# Mutating a nanobody against a DUF4326 protein

The target was a DUF4326 domain-containing protein from Hyphomicrobiales.

Target sequence: MTTPVRLQLSRRKGFDLRALSESINGREAMHVGRPGRWGNPFVVGKHGDASHCVDLYKALLAGLLRVGAGPDIEALGRTRRFVAENVHELRGKNLACWCRPGAPCHADVLLQVANRPLRDEVR

Starting nanobody, numbered sequentially along the chain: QLQLVESGGGLVQAGGSMRLSCAASGSTVDDVSGWHRQAPGKQRELVAAIVSGSTYYDDSVKGRFTISRDNTKNTVYLQMNSLKVEDTAVYYCARPDDGVPPFKLYWGQGTQVTVSS

Here is the predicted structure of the unmutated complex.
């Protein structure tokens, strides 16, 4: 059985995420693109290019970015807490986002975080 | 296990420069590192971060501080120029825990930076 992978969402008529995910490796799929609570709060063009926005997302999840008062800061805090509390639900699933294959995408960060070995498993 | 050791702090006059080092020992699989500082009576705050090919700086230090990394020495640096009295703080390096959620930071012991006028 292959590892969970990133899938590209499509707005084309007939696109079926469940069918795609099953055809690739039989795994369940989760939508992690915008809009939604799994989306990257850093916006390409506003906060930098795609690679920079993914790097900011990594820093956010790692707890390096300050969270506090203010609309953007409060939203970042909500995103970090949501991921920390819920990322276990993504374990073993393919993750779907709008990004083109090969492009930098926060879904790759979520794949890595969700599927890291549990501390007991490292023994 | 990951251990972080800061060095390079001390006393410096305003306008001076100082370079902090953070040496990591043990395994690291993360390309994320940061420097935080905690001034007396204040909360610990992020000063700079280096994430893969990107850097981030708090507005209060932009143009004055530079974070860099030497992967061959597994060391992260913070070059601090044009120091101000307001930069006086204990400086901590941090790297994320690559283990399970919740996402925790490993911290060094901290190094005191004191800027005198």
């Amino acid at each position: 059985m292959t590892t969970p992978v990133r899938l590209q969402l499509s707005r084309r008529k007939g696109f079926d995420l469940r069918a795609l995910s099953e055809s690739i490796n039989g795994r369940e799929a989760m939508h992690v693109g915008r809009p939604g609570r799994w989306g990257n709060p850093f916006v390409v063009g506003k906060h930098g290019d795609a690679s920079h926005c993914v790097d900011l997302y990594k820093a956010l999840l790692a707890g390096l970015l300050r969270v506090g008062a203010g609309p953007d800061i409060e939203a970042l805090g909500r995103t970090r807490r949501f991921v920390a509390e819920n990322v276990h639900e993504l374990r073993g699933k393919n993750l779907a986002c709008w990004c083109r294959p090969g492009a930098p995408c926060h879904a790759d960060v979520l794949l890595q975080v969700a599927n890291r070995p549990l501390r007991d498993e490292v023994r | 296990q990951l251990q972080l050791v800061e060095s390079g702090g001390g006393l410096v006059q305003a306008g001076g420069s100082m370079r902090l080092s953070c040496a990591a020992s043990g395994s690291t699989v993360d390309d994320v590192s940061g420097w935080h500082r905690q001034a007396p009576g204040k909360q610990r705050e992020l000063v700079a971060a280096i994430v893969s090919g990107s850097t981030y700086y708090d507005d209060s230090v932009k143009g004055r501080f530079t974070i860099s990394r030497d992967n061959t020495k597994n060391t992260v640096y913070l070059q601090m120029n044009s120091l101000k009295v307001e930069d006086t703080a204990v400086y901590y390096c941090a790297r994320p825990d690559d283990g399970v959620p919740p996402f925790k930071l490993y911290w060094g012991q901290g190094t005191q930076v004191t800027v005198s006028s």

All structures and binding changes here were predicted by a model, and none was measured.

## CDR3 and CDR1

The binder bearing Y106T was predicted to engage the target about as tightly as the starting design, which remained the template for further mutations. Y106, in CDR3, had only grazed target R119, and threonine made no stable contact. The ring was probably contributing little to the interface.

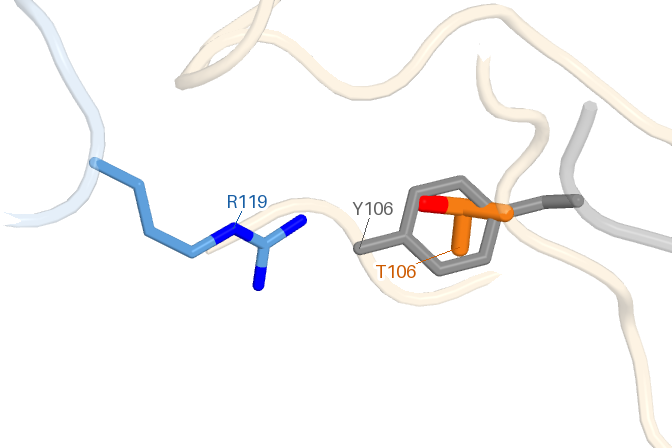
Y106T beside target R119, with the old side chain in gray, the new one in orange and the target in blue. These views use one predicted model apiece and draw its polar contacts as dashes; some don't hold up in repeat predictions, and the text doesn't count them.

For P96N, D98L and G99R together, the takeaway was that predicted binding deteriorated. In the template's CDR3, P96 rested against target A62, D98 brushed target R116, and G99 had no steady partner. The candidate could not be placed reliably on the target, so its contacts cannot tell us which mutation hurt.

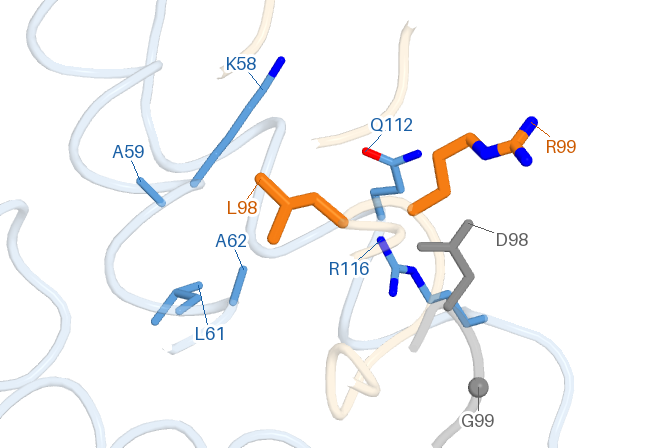
D98L and G99R overlaid on the template's pose, with target K58, L61, A62, Q112 and R116.

The S33I variant was modelled to bind worse and was dropped. S33, in CDR1, lay just within reach of target L64, and the isoleucine version had no dependable pose. A larger, branched side chain may have disturbed the nanobody's own packing, though that is conjecture.

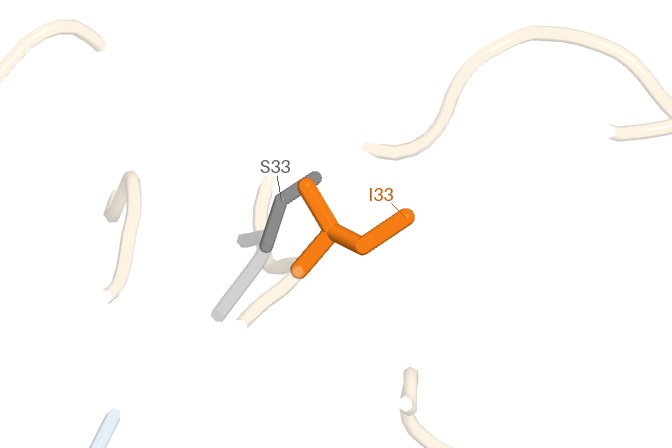
S33I, with no target residue near enough to be drawn.

## Around target D55 and the L61–L64 stretch

With V51A, the binder was predicted to engage the target more tightly, and this candidate became the template. In CDR2, V51 had packed against target D55 and K58, whereas alanine kept only D55. Binder S54 gained a backbone hydrogen bond to target D55 and binder L105 met target G63, although framework L46 lost target L64. My reading is that the smaller side chain let CDR2 settle better against the target helix.

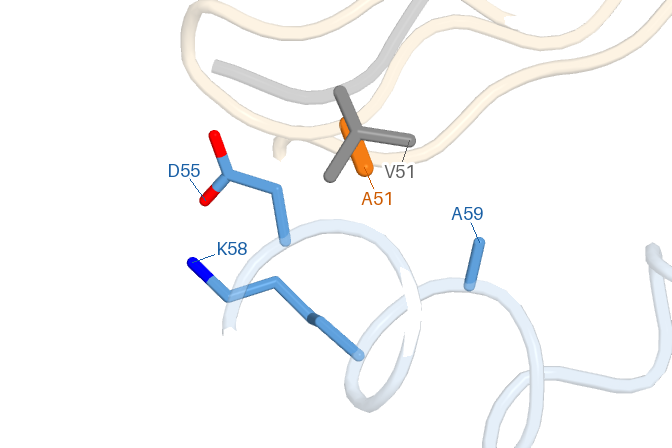
V51A with target D55, K58 and A59.

When A51N, D98Y and F103M were combined, computed binding deteriorated sharply. In the template, A51 sat against target D55, D98 formed a salt bridge with target R119, and F103 lay on target L61. Enlarging the first, neutralizing the second or removing the ring from the third could each be costly, but no trustworthy pose emerged to distinguish them.

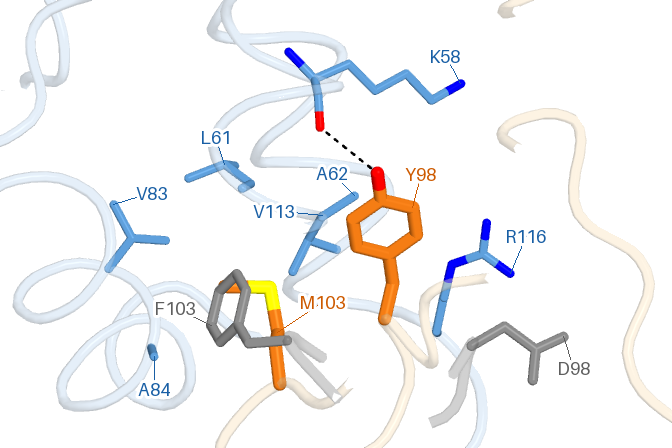
F103M and D98Y, with target L61, A62, V83, A84, V113 and R116.

The S27D, G53L and L105F variant was discarded, with far worse predicted binding. Binder S27 had no regular partner, G53 skimmed target D55, and L105 packed against target G63 and L64. The new binding mode was uncertain. Extra bulk at binder position 53 or 105 seems a likelier cause than the change at 27, but none was tested alone.

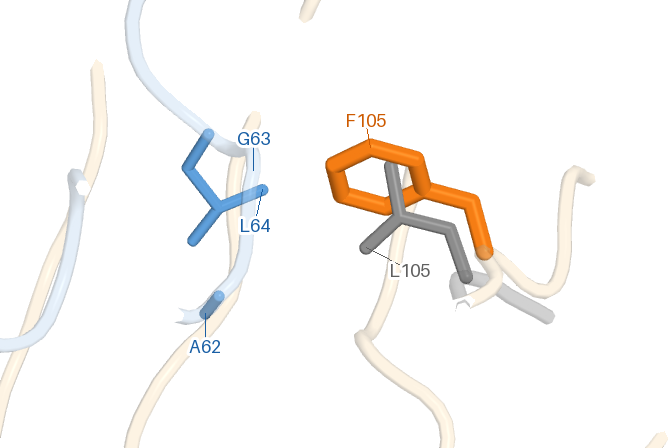
L105F with target A62, G63 and L64.

## The target's C-terminal tail and the D55–K58 helix

The binder bearing G99A was expected to hold the target more tightly than the template, and replaced it. G99, in CDR3, had only fleeting contact with target R116 and R119, while alanine packed against R119. Next door, binder V100 gained a backbone-to-backbone hydrogen bond with target P117 and a backbone hydrogen bond to R119. Binder S54 also picked up target H52, while L105 let go of target G63. Alanine adds a methyl group and restricts the backbone, so it may have steadied the loop along the target's tail.

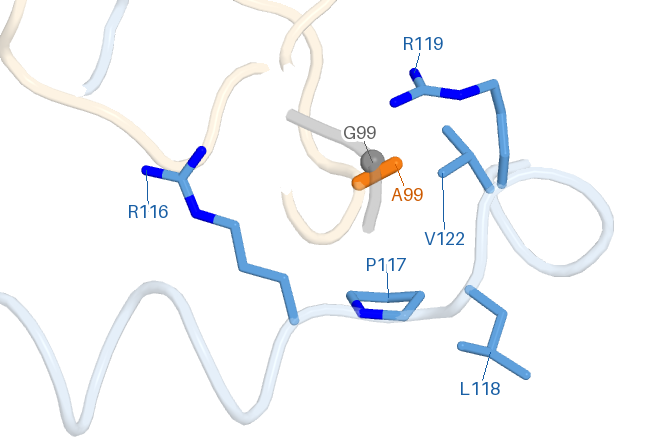
G99A with target R116, P117, L118, R119 and V122.

The verdict on D31S, S52G and D98L was a steep fall in predicted binding. Target K58 lost both its salt bridge with binder D31 and its hydrogen bond with binder S52. S31 found no steady partner, and G52 scarcely reached target D55. Binder position 98 traded light contacts with the tail for a light contact with target V113, and the pose shifted. Stripping the lysine of its polar partners is a plausible cause, though it cannot be separated from D98L.

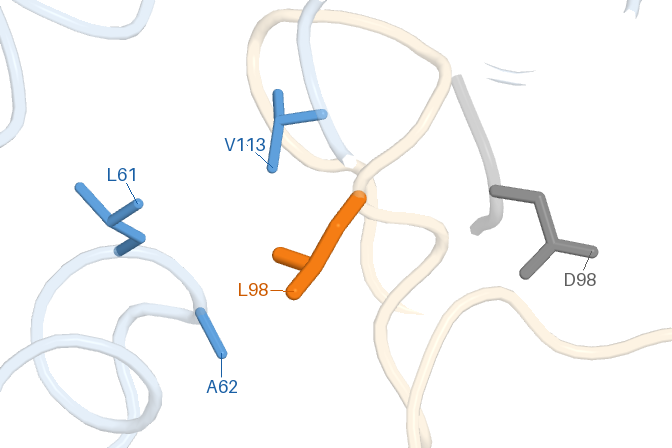
D98L near target L61, A62 and V113, with the old binder overlaid on the new pose.

The A51V variant was computed to bind far worse and was set aside. The restored valine still packed against target D55, and binder S52 even gained a hydrogen bond to that aspartate. However, binder S54 lost its backbone hydrogen bond to D55 and its packing with target H52, and binder V32 came off target K58. That backbone bond had appeared with alanine and vanished with valine, suggesting that size at position 51 governs how the neighboring residues sit.

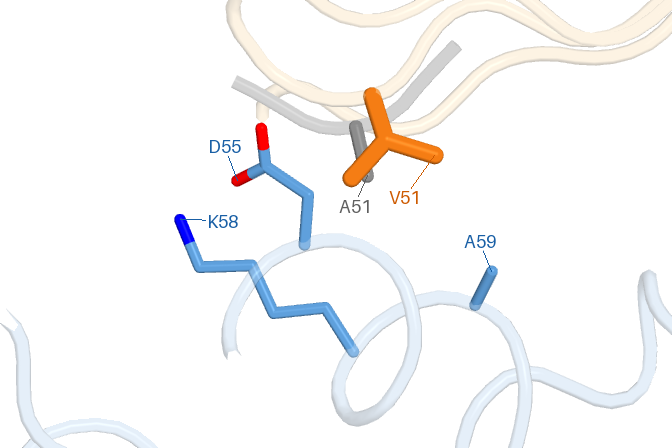
A51V with target D55, K58 and A59.

Carrying G53L, A99S and V100I, the binder was predicted to engage much less tightly than the template. L53 grazed target D55 as glycine had, and S99 kept its packing with target R119 while adding a hydrogen bond. I100 lay against target R116 and L118 instead of A114 and L118, and lacked valine's backbone bonds to P117 and R119. Binder P101, P102 and F103 also lost contacts. I suspect CDR3 fitted the tail less well, although no single mutation can be blamed.

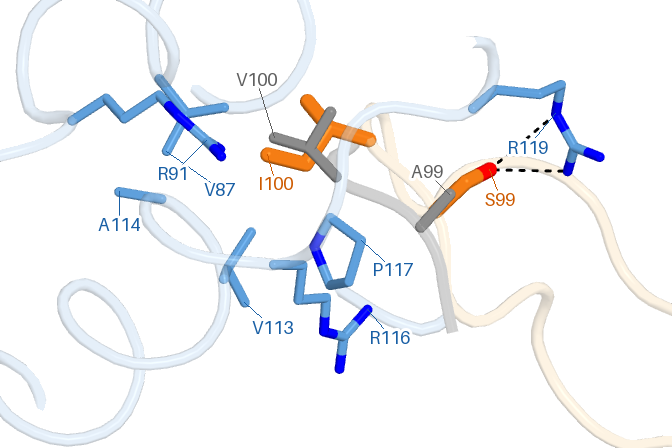
V100I and A99S, with target V113, A114, R116, P117 and R119.

For G34W, S54H and V100D, modelled binding deteriorated severely. Binder G34 had been at the edge of target L64, S54 had hydrogen-bonded to target H52 and D55, and V100 had packed against target A114 and L118. No convincing pose was found. The bulky rings may have lacked room, and aspartate would be a poor match for valine's nonpolar partners.

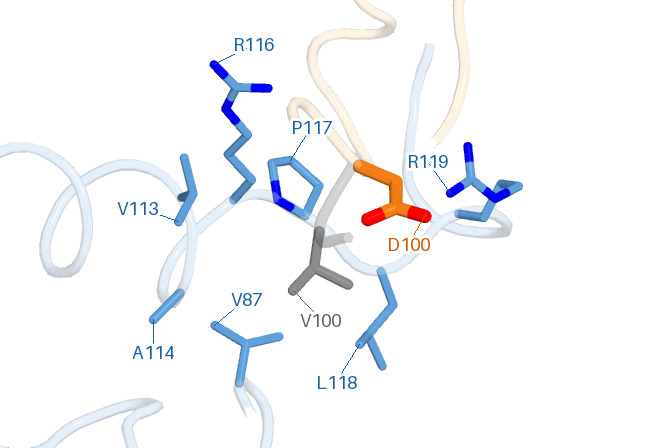
V100D overlaid on the template's pose, with target A114, R116, P117, L118 and R119.

The V100R variant was predicted to bind worse and was not kept. Arginine still packed against target L118 and hydrogen-bonded to the backbone of P117, but it brought a positive charge close to target R119. Binder A99 lost its packing with R119 and P101 lost target V113, while F103 gained contacts with target R80 and V83. Repulsion and lost packing may have outweighed those gains in this setting.

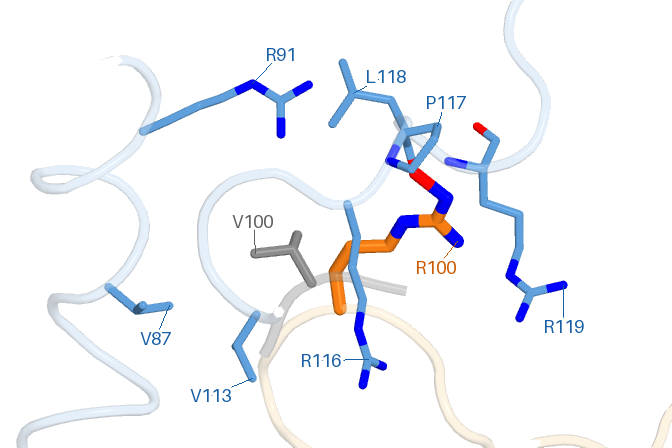
V100R with target V113, R116, P117, L118 and R119.

The binder bearing Y56F, V100R and P101R was modelled to engage more tightly, and it became the template. The pose shifted. In CDR2, Y56 had lain against target L56 and L65, whereas F56 covered target H52, D55 and L56. R100 now packed against target Q112, R116 and P117, without the close approach to R119.

R101 gave up proline's packing with target V87 and V113 for a salt bridge with D120 and a hydrogen bond to the P117 backbone, and it lay against target R116 despite their like charges. Binder P102 picked up target L61 and V113, though some contacts went, including the salt bridge from binder D30 to target R116. Since V100R alone had been unfavorable, the gain presumably depended on one or both of its companions.

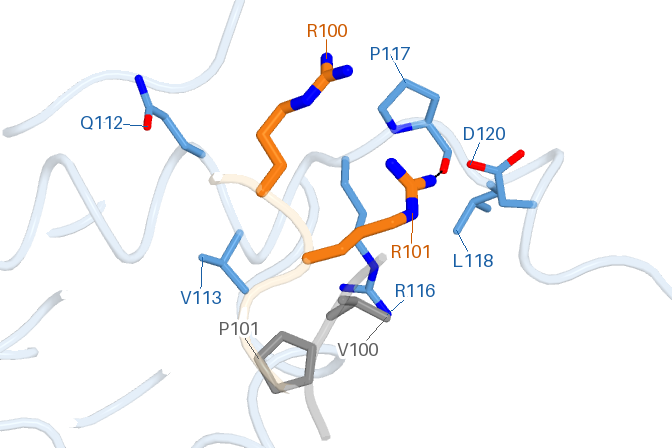
V100R and P101R near target Q112, R116, P117 and D120, with the old binder overlaid on the new pose.

## CDR2 and CDR3 against the target helices

The takeaway for A49Y, S52Y and P102D was a large loss of predicted binding. Binder A49 had packed against target L64, S52 had hydrogen-bonded to target D55 and K58, and P102 had rested on target L61 and V113. The candidate's placement was unreliable, so I can only suggest that the tyrosines crowded sites suited to small residues, or that aspartate was unwelcome on a hydrophobic surface.

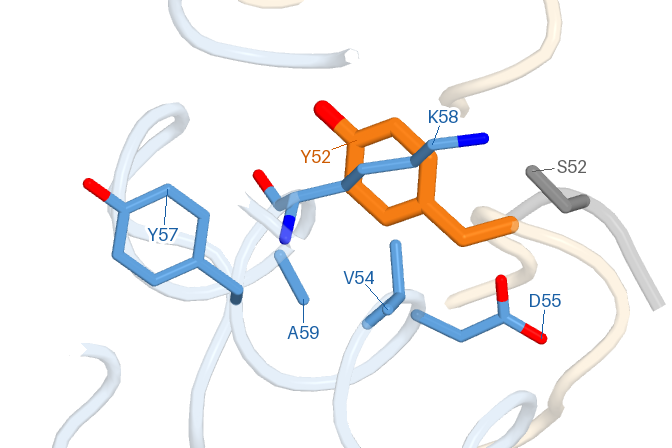
S52Y overlaid on the template's pose, with target V54, D55, Y57, K58 and A59.

The D31Y, F56V and R101N variant was expected to bind worse and was dropped. Neither Y31 nor N101 made a lasting contact, so the salt bridges to target K58 and D120 were gone. V56 only just reached target L56, where the ring had also covered H52 and D55. New packing elsewhere, including binder V32 and H36 against target L64, apparently did not compensate.

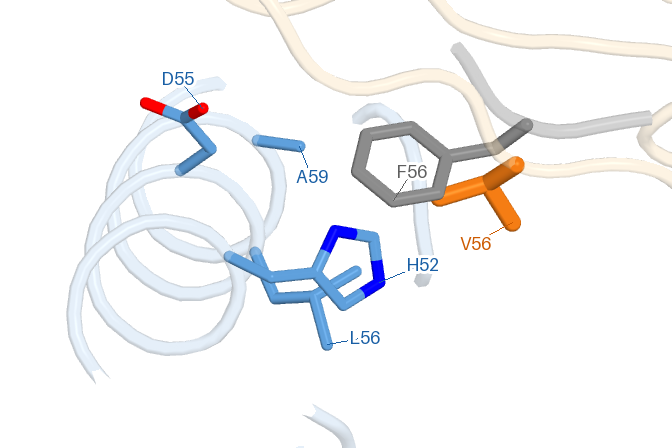
F56V with target H52, D55, L56 and A59.

With G53N, F56T and R101W, the binder was predicted to engage less tightly than the template. N53 stayed at the margin of target D55, and T56 retained only target L56. In a shifted pose, W101 spread over target L61, V83, A84, V87 and V113 and made backbone hydrogen bonds with P117 and R119, but the D120 salt bridge was lost. Binder F103 had already covered that hydrophobic patch in the template, so tryptophan may have added less than its contacts suggest.

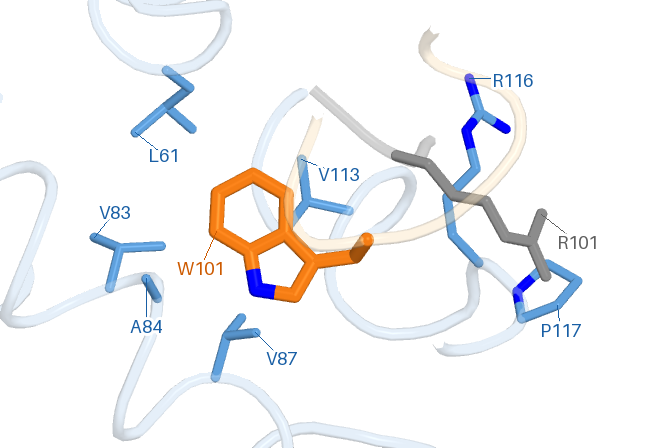
R101W with target L61, V83, A84, V87, V113, R116 and P117.

## Target L64 and the patch around L61

For V32Y, computed binding deteriorated greatly. V32, in CDR1, had lightly touched target K58, A59, A62 and L64, and with tyrosine the binder found no credible pose. Light contact need not mean spare room: the valine probably occupied a space too confined for the ring.

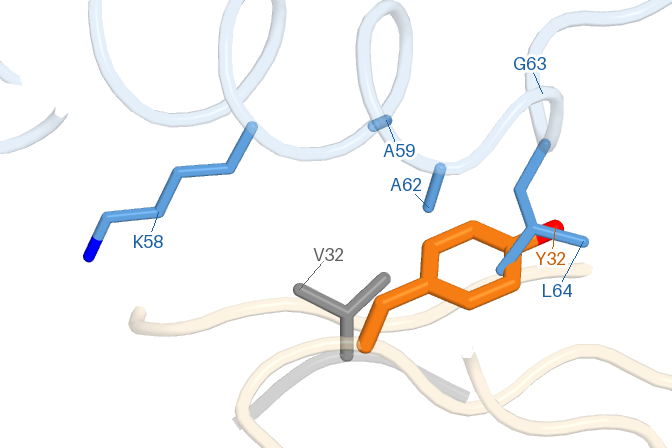
V32Y overlaid on the template's pose, with target K58, A59, A62, G63 and L64.

The G34N, D58A and F103Y variant was predicted to bind far worse and was discarded. Binder G34 and D58 had only brushed target L64 and R66, respectively. F103, by contrast, had nestled among target L61, V83, A84, V87 and V113, with a backbone hydrogen bond to R80. Burying a hydroxyl there could be costly, but with simultaneous mutations and no reliable pose, that remains an inference.

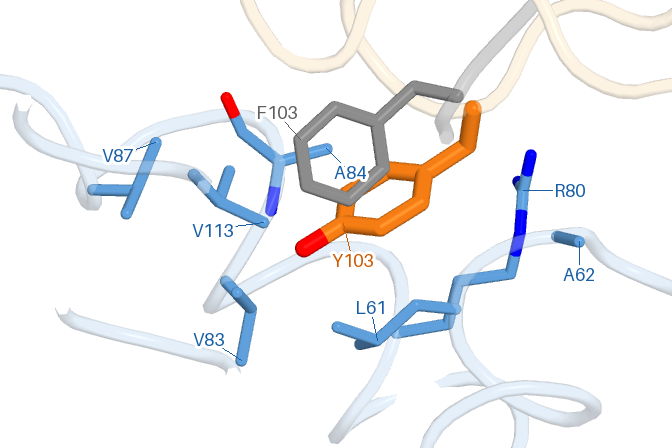
F103Y overlaid on the template's pose, with target L61, R80, V83, A84, V87 and V113.

## The interface as a whole

The best design carried V51A, Y56F, G99A, V100R and P101R. It was predicted to bind far better than the starting nanobody, and its interface was modelled with confidence.

Final sequence: QLQLVESGGGLVQAGGSMRLSCAASGSTVDDVSGWHRQAPGKQRELVAAIASGSTFYDDSVKGRFTISRDNTKNTVYLQMNSLKVEDTAVYYCARPDDARRPFKLYWGQGTQVTVSS

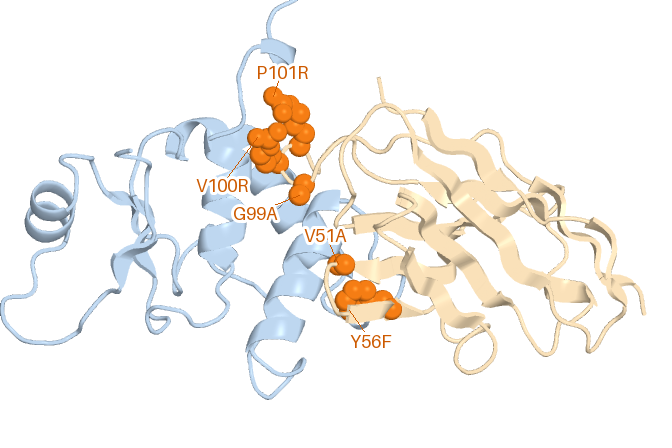
The final complex, with the target in pale blue, the binder in pale orange and side chains that differ from the start as orange spheres.

Along the target's H52–K58 helix, the predictions favor small residues and polar partners: alanine at binder position 51, hydrogen-bonding serines at 52 and 54, and aspartate at 31 to pair with target K58. An aromatic ring at binder 56 covers the same helix, while binder L46 and A49 supply nonpolar packing against the target's L64 loop.

In CDR3, they favor proline at 102 and phenylalanine at 103 on the hydrophobic patch around target L61 and V113, and alanine over glycine at 99. Arginines at binder 100 and 101 suited the target's tail, with R101 reaching target D120, but the evidence supports them only as a set with F56.

The predictions argue against valine at binder 51, tyrosine at 32, isoleucine at 33 and arginine at 100 on its own. Less certainly, because these mutations came in groups, they also discourage removing the partners of target K58, shrinking the ring at binder 56, and putting polar groups against the hydrophobic patch.